Engineer: The target is an AtuA-like ferredoxin-fold domain-containing protein from Actinomycetes: MTVVTRRLWDIAHARAGDKGDSSILLLRTYPGEDFGTLVAVLTVARVAEHFQVPADAVSITPVPRLSALTLVVRGGLAGGVTRSPRVDPHGKTLSGHLLDLRVPWPVSDRHPDVEAS

The starting nanobody, numbered sequentially along its chain, is: QVQLQESGGGLVQAGGSLRLSCTYSGQTSNIGLLGWFRQAPGKERETVATIAVTFDVPQYADAVKGRFTISRDNAKDTVYLEMNSLKPEDTAVYYCASLSVYGDASGYFNWGQGTQVTVSS

Computed backbone of the complex, before any changes:
Amino acid sequence: MTVVTRRLWDIAHARAGDKGDSSILLLRTYPGEDFGTLVAVLTVARVAEHFQVPADAVSITPVPRLSALTLVVRGGLAGGVTRSPRVDPHGKTLSGHLLDLRVPWPVSDRHPDVEAS
Amino acid sequence: QVQLQESGGGLVQAGGSLRLSCTYSGQTSNIGLLGWFRQAPGKERETVATIAVTFDVPQYADAVKGRFTISRDNAKDTVYLEMNSLKPEDTAVYYCASLSVYGDASGYFNWGQGTQVTVSS
Repeated sequence: MTVVTRRLWDIAHARAGDKGDSSILLLRTYPGEDFGTLVAVLTVARVAEHFQVPADAVSITPVPRLSALTLVVRGGLAGGVTRSPRVDPHGKTLSGHLLDLRVPWPVSDRHPDVEAS
Repeated sequence: QVQLQESGGGLVQAGGSLRLSCTYSGQTSNIGLLGWFRQAPGKERETVATIAVTFDVPQYADAVKGRFTISRDNAKDTVYLEMNSLKPEDTAVYYCASLSVYGDASGYFNWGQGTQVTVSS
């Protein structure tokens, strides 16, 4: 069992909306990706750092029946990401920003046919 | 560093029950996942059950669903595996493990020493 770094873009798909001053995201694993691992590695602290907001501005709620996480981020791209003038909220979607996040991911020491090629 | 110590292994008759315990200590604030893994002789180590620390949401291997229950007592820094309806195929060394997760997207496993479970027919 080893640990690699993966980008959420490769693990799950996301969509986003707004509610007041908060961003609401749904992050859903692709078929074949382990939802339990995503729940374990996508912590409030990591999301808060990525969106440049305080930890108490982030809420994560699992929806296991859908293999999905609901994220609520207060002051997300409007607050945290705009501290970087090169991140334009109109030029980069909220879900696209989330999917750039990198996480540790356990993998088997022996991977079948895909790794052999 | 996280230190993990398993206990509760032993010999049990098929159809019987056993409860494994694992205490964890050290740098526990970075743990994202706790879990039980097993390795039978001549086989690779496999996942049995995991629990995500933030939500206490369990996941189970298909071979143990409905028979095994993972749970956590956060006050005692302990994770449990309650094993019911045990089969000879469940015979293995059972390992407790944690996955530590860090802000730079790095992570690593910490492993206990293992506890033997033997299920006789």

What is the site like?

Analyst: It spans a helical stretch of the target including V39, A40 and R46, and strands carrying V3, I60, P62 and R102 to P106. Much of it is nonpolar. Both the structures and the verdicts on binding are computed, not measured. Each design is compared with the parent, the best one so far.

Engineer: What does P58→T/G103→P do?

Analyst: In CDR2, P58 has no steady contact, while G103 in CDR3 hydrogen-bonds through its backbone to target R46. The pair is predicted to be strongly beneficial and becomes the parent. P103 keeps that bond and packs against target A45 and E49. Added surface and a stiffer loop may help, though T58, still without steady contact, could contribute indirectly.

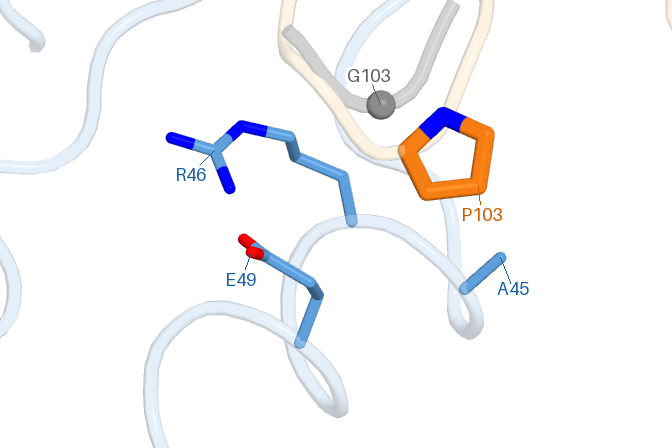
G103→P beside target A45, R46 and E49, with the old side chain gray, the new one orange and target residues blue. The close-ups each come from a single predicted structure, whose polar contacts are dashed; a bond that most other predictions lack is treated as absent in the text.

Engineer: And V57→Y/L99→I?

Analyst: CDR2's V57 rests on target F35 and V39, and CDR3's L99 on target P106. The prediction is strongly deleterious. Y57 adds target G36 and P64, and I99 keeps its contact, but binder V101 loses target V41 and P104. CDR3 may be displaced, although neither mutation can be singled out.

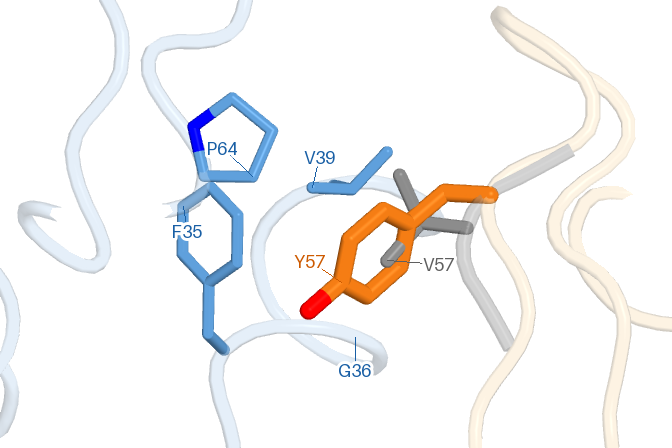
V57→Y with target F35, G36, V39 and P64.

Engineer: What about F55→W alone?

Analyst: F55, in CDR2, lies against target I60 and P62. Tryptophan is predicted to be neutral, so the parent stays. It keeps P62 and trades I60 for V39, suggesting that this nonpolar patch accepts different rings.

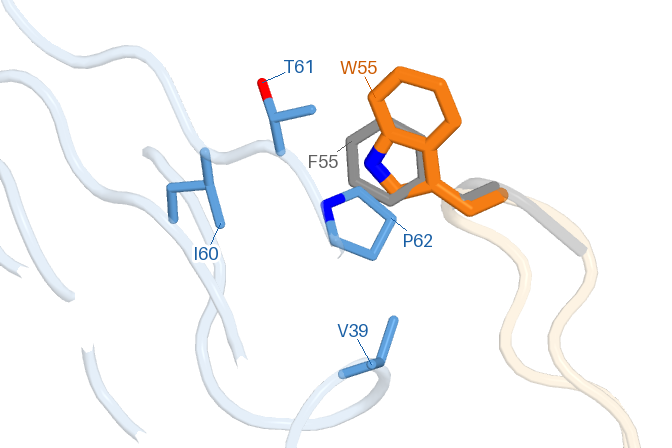
F55→W with target V39, I60 and P62.

Engineer: How does G32→T/P103→L fare?

Analyst: G32 in CDR1 grazes target A40, and P103 meets target A45, R46 and E49. This design comes out neutral. T32 hydrogen-bonds to the A40 backbone and L103 retains proline's contacts, but binder A105 loses target R46 and R102. Gains and losses may cancel.

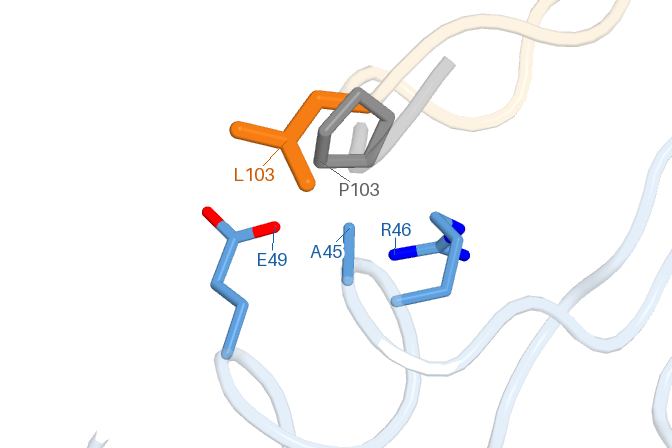
P103→L with target A45, R46 and E49.

Engineer: Suppose we take F55→P/F109→G.

Analyst: F55 covers target I60 and P62, while CDR3's F109 covers target M1, V3 and P106. Together the mutations are predicted to be strongly deleterious. P55 still reaches target P62 and adds V39, but G109 only brushes M1 and V3, and binder P103 loses its bond to target R46. Removing two aromatic rings probably sacrifices too much nonpolar packing.

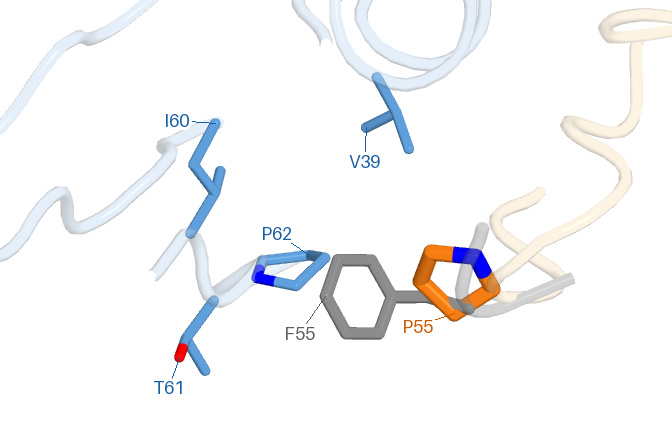
F55→P with target V39, I60 and P62.

Engineer: What happens with A105→L/Y108→T in CDR3?

Analyst: A105 touches target R46 and R102, and Y108 has no steady partner. The predicted effect is beneficial, making this the parent. L105 packs on target R102 and V103, T108 skims target V3, and binder Y102 gains a backbone hydrogen bond to target R46. Leucine may fill the space better, but the pair shares the credit.

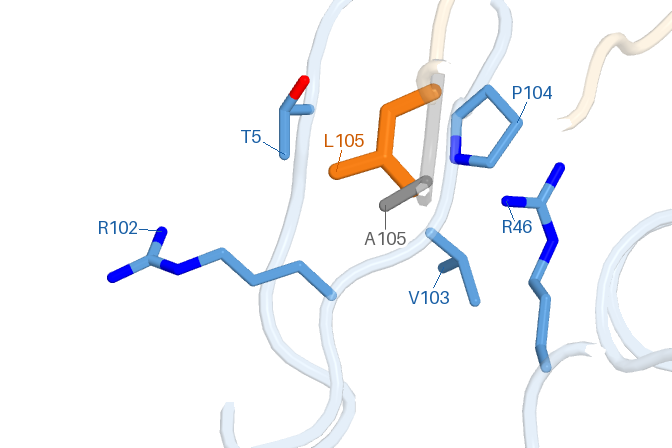
A105→L with target R46, R102 and V103.

Engineer: Then L105→V?

Analyst: Replacing that leucine, which sits against target R102 and V103, is predicted to be neutral. Valine holds both contacts and adds target R46, though binder Y102 loses its bond. A somewhat smaller nonpolar group seems sufficient.

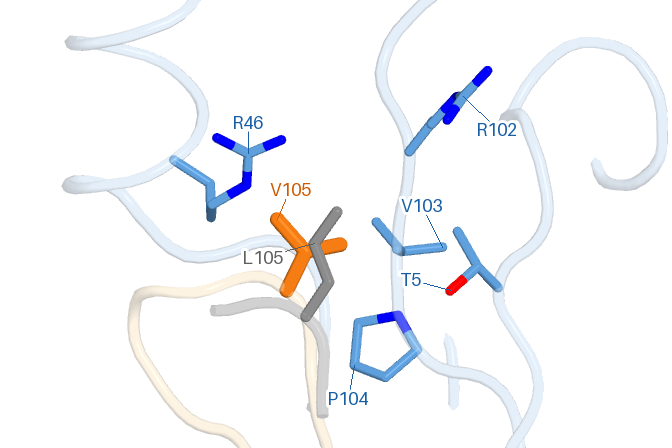
L105→V with target R46, R102 and V103.

Engineer: And Y102→V/L105→A?

Analyst: In the parent, Y102's backbone bonds to target R46 and L105 contacts target R102 and V103. This combination is strongly deleterious in the predictions. V102 has no steady contact, and A105 only skims its surroundings. Since L105→V loses the same bond harmlessly, reduced side-chain bulk at one or both positions is a likelier cause.

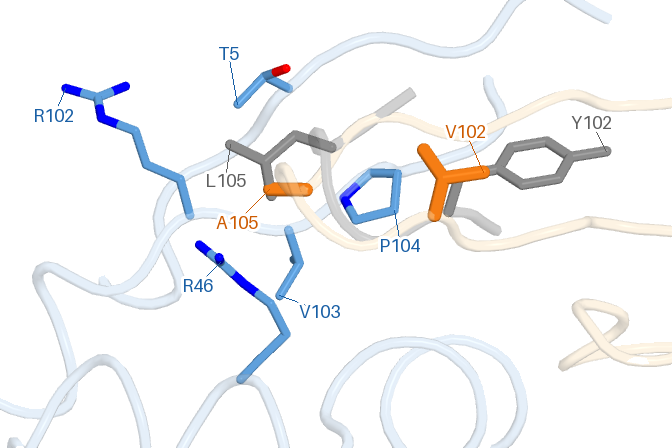
L105→A and Y102→V near target R46, R102 and V103.

Engineer: Where does F55→L/V57→Y land?

Analyst: F55 now rests on target P62, and V57 on target F35, V39 and P62. The pair is predicted to be neutral. L55 covers target V39 and P62, Y57 again reaches target G36 and P64, and binder Q59 gains hydrogen bonds to target D34 and G36. So 55 need not be aromatic, and Y57 appears tolerable in this setting.

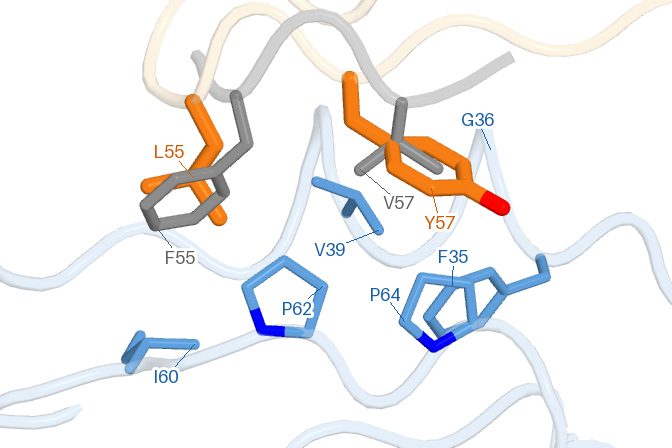
V57→Y and F55→L with target F35, V39, P62 and P64.

Engineer: What about two lysines, T54→K/S106→K?

Analyst: T54 in CDR2 lightly touches target V39, as S106 in CDR3 does target P104. The prediction is neutral. Both lysines stay peripheral, with K54 also brushing target V44. Neither forms a salt bridge, which may explain the lack of gain.

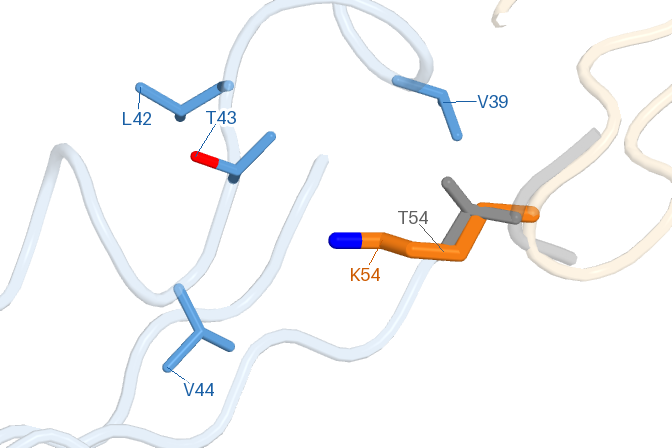
T54→K with target V39 and V44.

Engineer: How about L105→Y?

Analyst: Leucine's partners are target R102 and V103, and the swap is predicted to be neutral. Tyrosine turns instead to target R46 and E49, hydrogen-bonding to the glutamate. One set of contacts apparently compensates for the other.

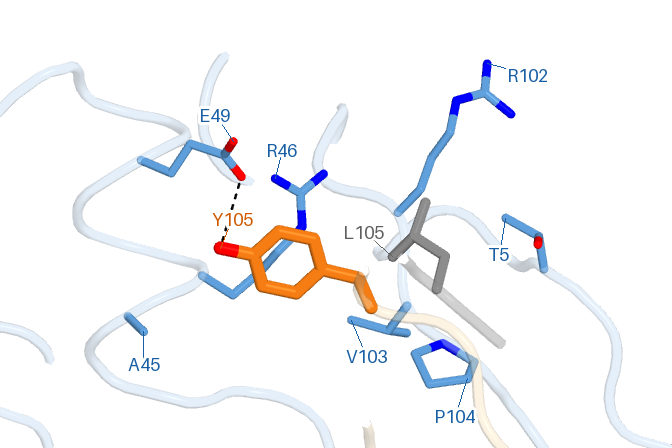
L105→Y with target R46, E49, R102 and V103.

Engineer: What follows from F55→G/T108→V?

Analyst: F55 packs against target P62, and T108 grazes target V3. A strongly deleterious effect is predicted. G55 scarcely reaches P62, V108 has no steady contact, and binder L105 loses target V103. Binder T54 moves onto the vacated patch but probably cannot replace the ring. The mutation at 108 may also cost something.

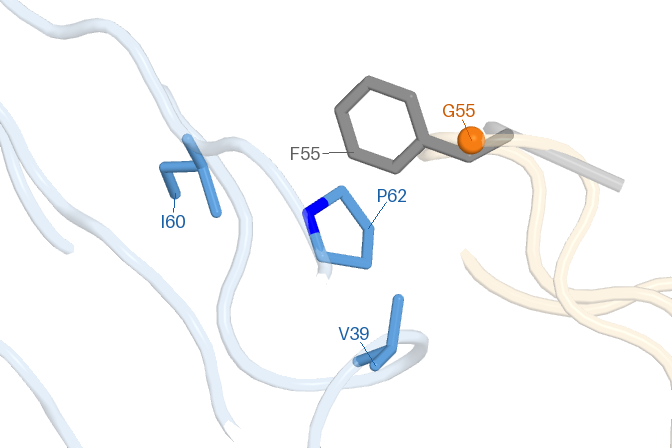
F55→G with target V39, I60 and P62.

Engineer: And L105→A/T108→K?

Analyst: L105 lies on target R102 and V103, with T108 just reaching target V3. The design is predicted to be strongly deleterious. A105 makes only glancing contacts and K108 no steady ones. Both designs that restore alanine fare badly, suggesting it is too small, though each carries a second mutation.

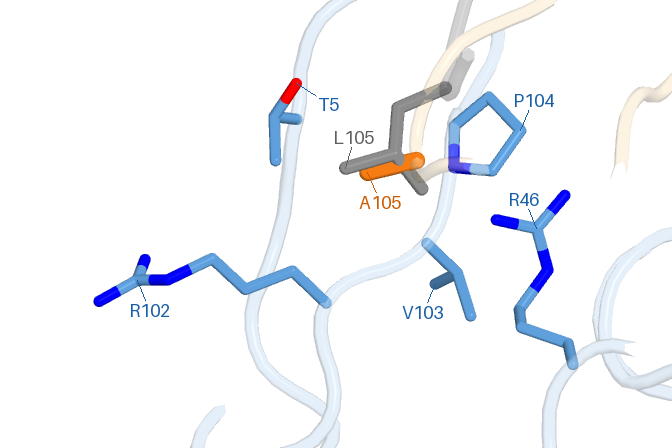
L105→A with target R46, R102 and V103.

Engineer: What does L33→G/T108→V do?

Analyst: L33 in CDR1 sits against target G36, T37 and A40, while T108 brushes target V3. The pair is predicted to be strongly deleterious, and the complex is too uncertain for contacts to be assigned. Glycine plausibly removes support against the helix, but V108 appears in another deleterious design and may share the blame.

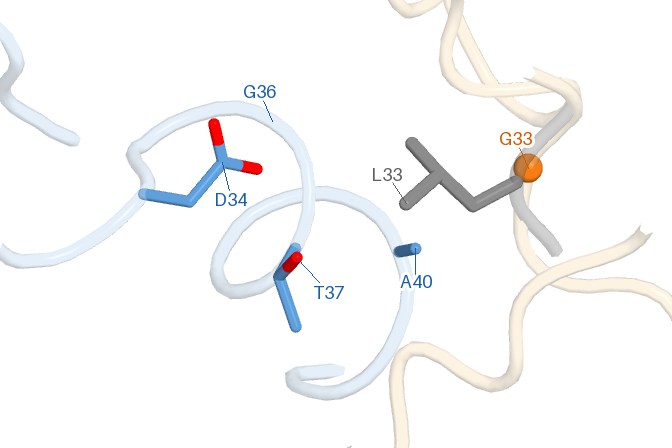
L33→G, overlaid on the parent's pose, with target G36, T37 and A40.

Engineer: How does T54→Q fare?

Analyst: T54 makes only slight contact with target V39. Glutamine is predicted to be beneficial and is carried forward. It packs on V39 and hydrogen-bonds to the backbone of target V39 and L42. Its amide seems to offer reach and bonding geometry that neither threonine nor lysine supplies.

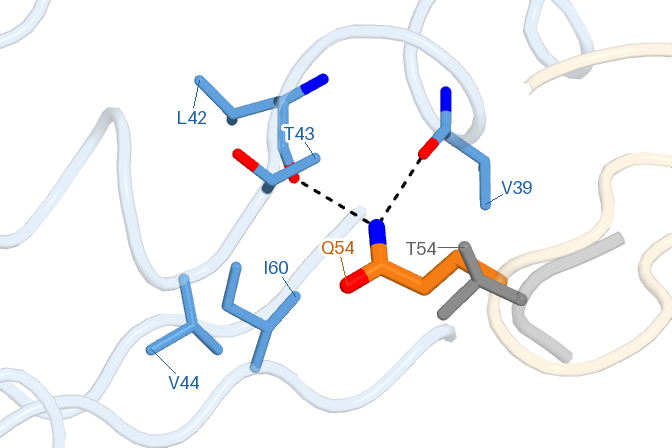
T54→Q with target V39 and L42.

Engineer: And Y102→F/L105→Q?

Analyst: Y102 bonds through its backbone to target R46, and L105 meets target R102 and V103. The predicted outcome is neutral, leaving the parent unchanged. F102 keeps the bond, which needs no hydroxyl, and Q105 shifts onto R46. Position 105 evidently tolerates a polar group too.

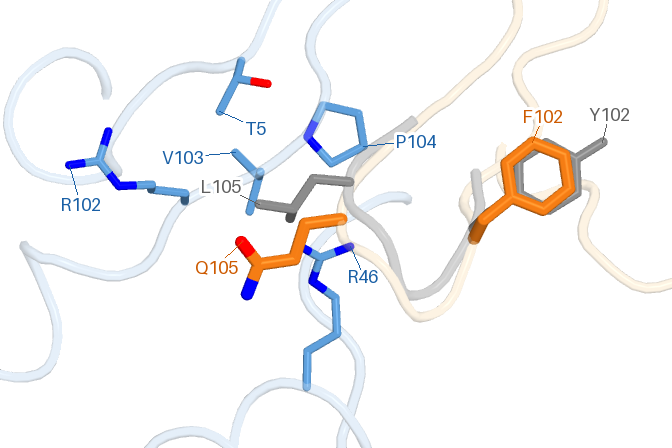
L105→Q and Y102→F near target R46, R102 and V103.

Engineer: Which design is best overall?

Analyst: The one carrying T54→Q/P58→T/G103→P/A105→L/Y108→T. It is predicted to improve greatly on the start, with a confidently modelled interface: QVQLQESGGGLVQAGGSLRLSCTYSGQTSNIGLLGWFRQAPGKERETVATIAVQFDVTQYADAVKGRFTISRDNAKDTVYLEMNSLKPEDTAVYYCASLSVYPDLSGTFNWGQGTQVTVSS

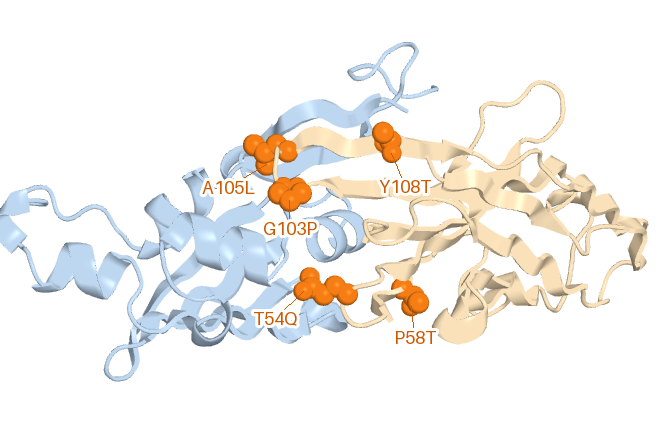
The final complex, with the target pale blue, the binder pale orange and side chains that differ from the start as orange spheres.

Engineer: So what does this target want from a binder?

Analyst: The predictions favor broad nonpolar packing supported by hydrogen bonds involving backbone atoms. The clearest single gain is glutamine at binder 54, reaching the backbone of target V39 and L42. Around it, they favor leucine at 33 against target A40, a sizeable hydrophobe at 55 over target P62, and valine at 57 on target F35 and V39.

In CDR3, they favor an aromatic at 102 with its backbone toward target R46, proline or leucine at 103, and something larger than alanine at 105. Binder L99, V101 and F109 cover target P106, P104 and M1, and threonine is worth keeping at 108. They disfavor designs with glycine at 33, 55 or 109, proline at 55 or a return to alanine at 105, although all that evidence comes from paired mutations.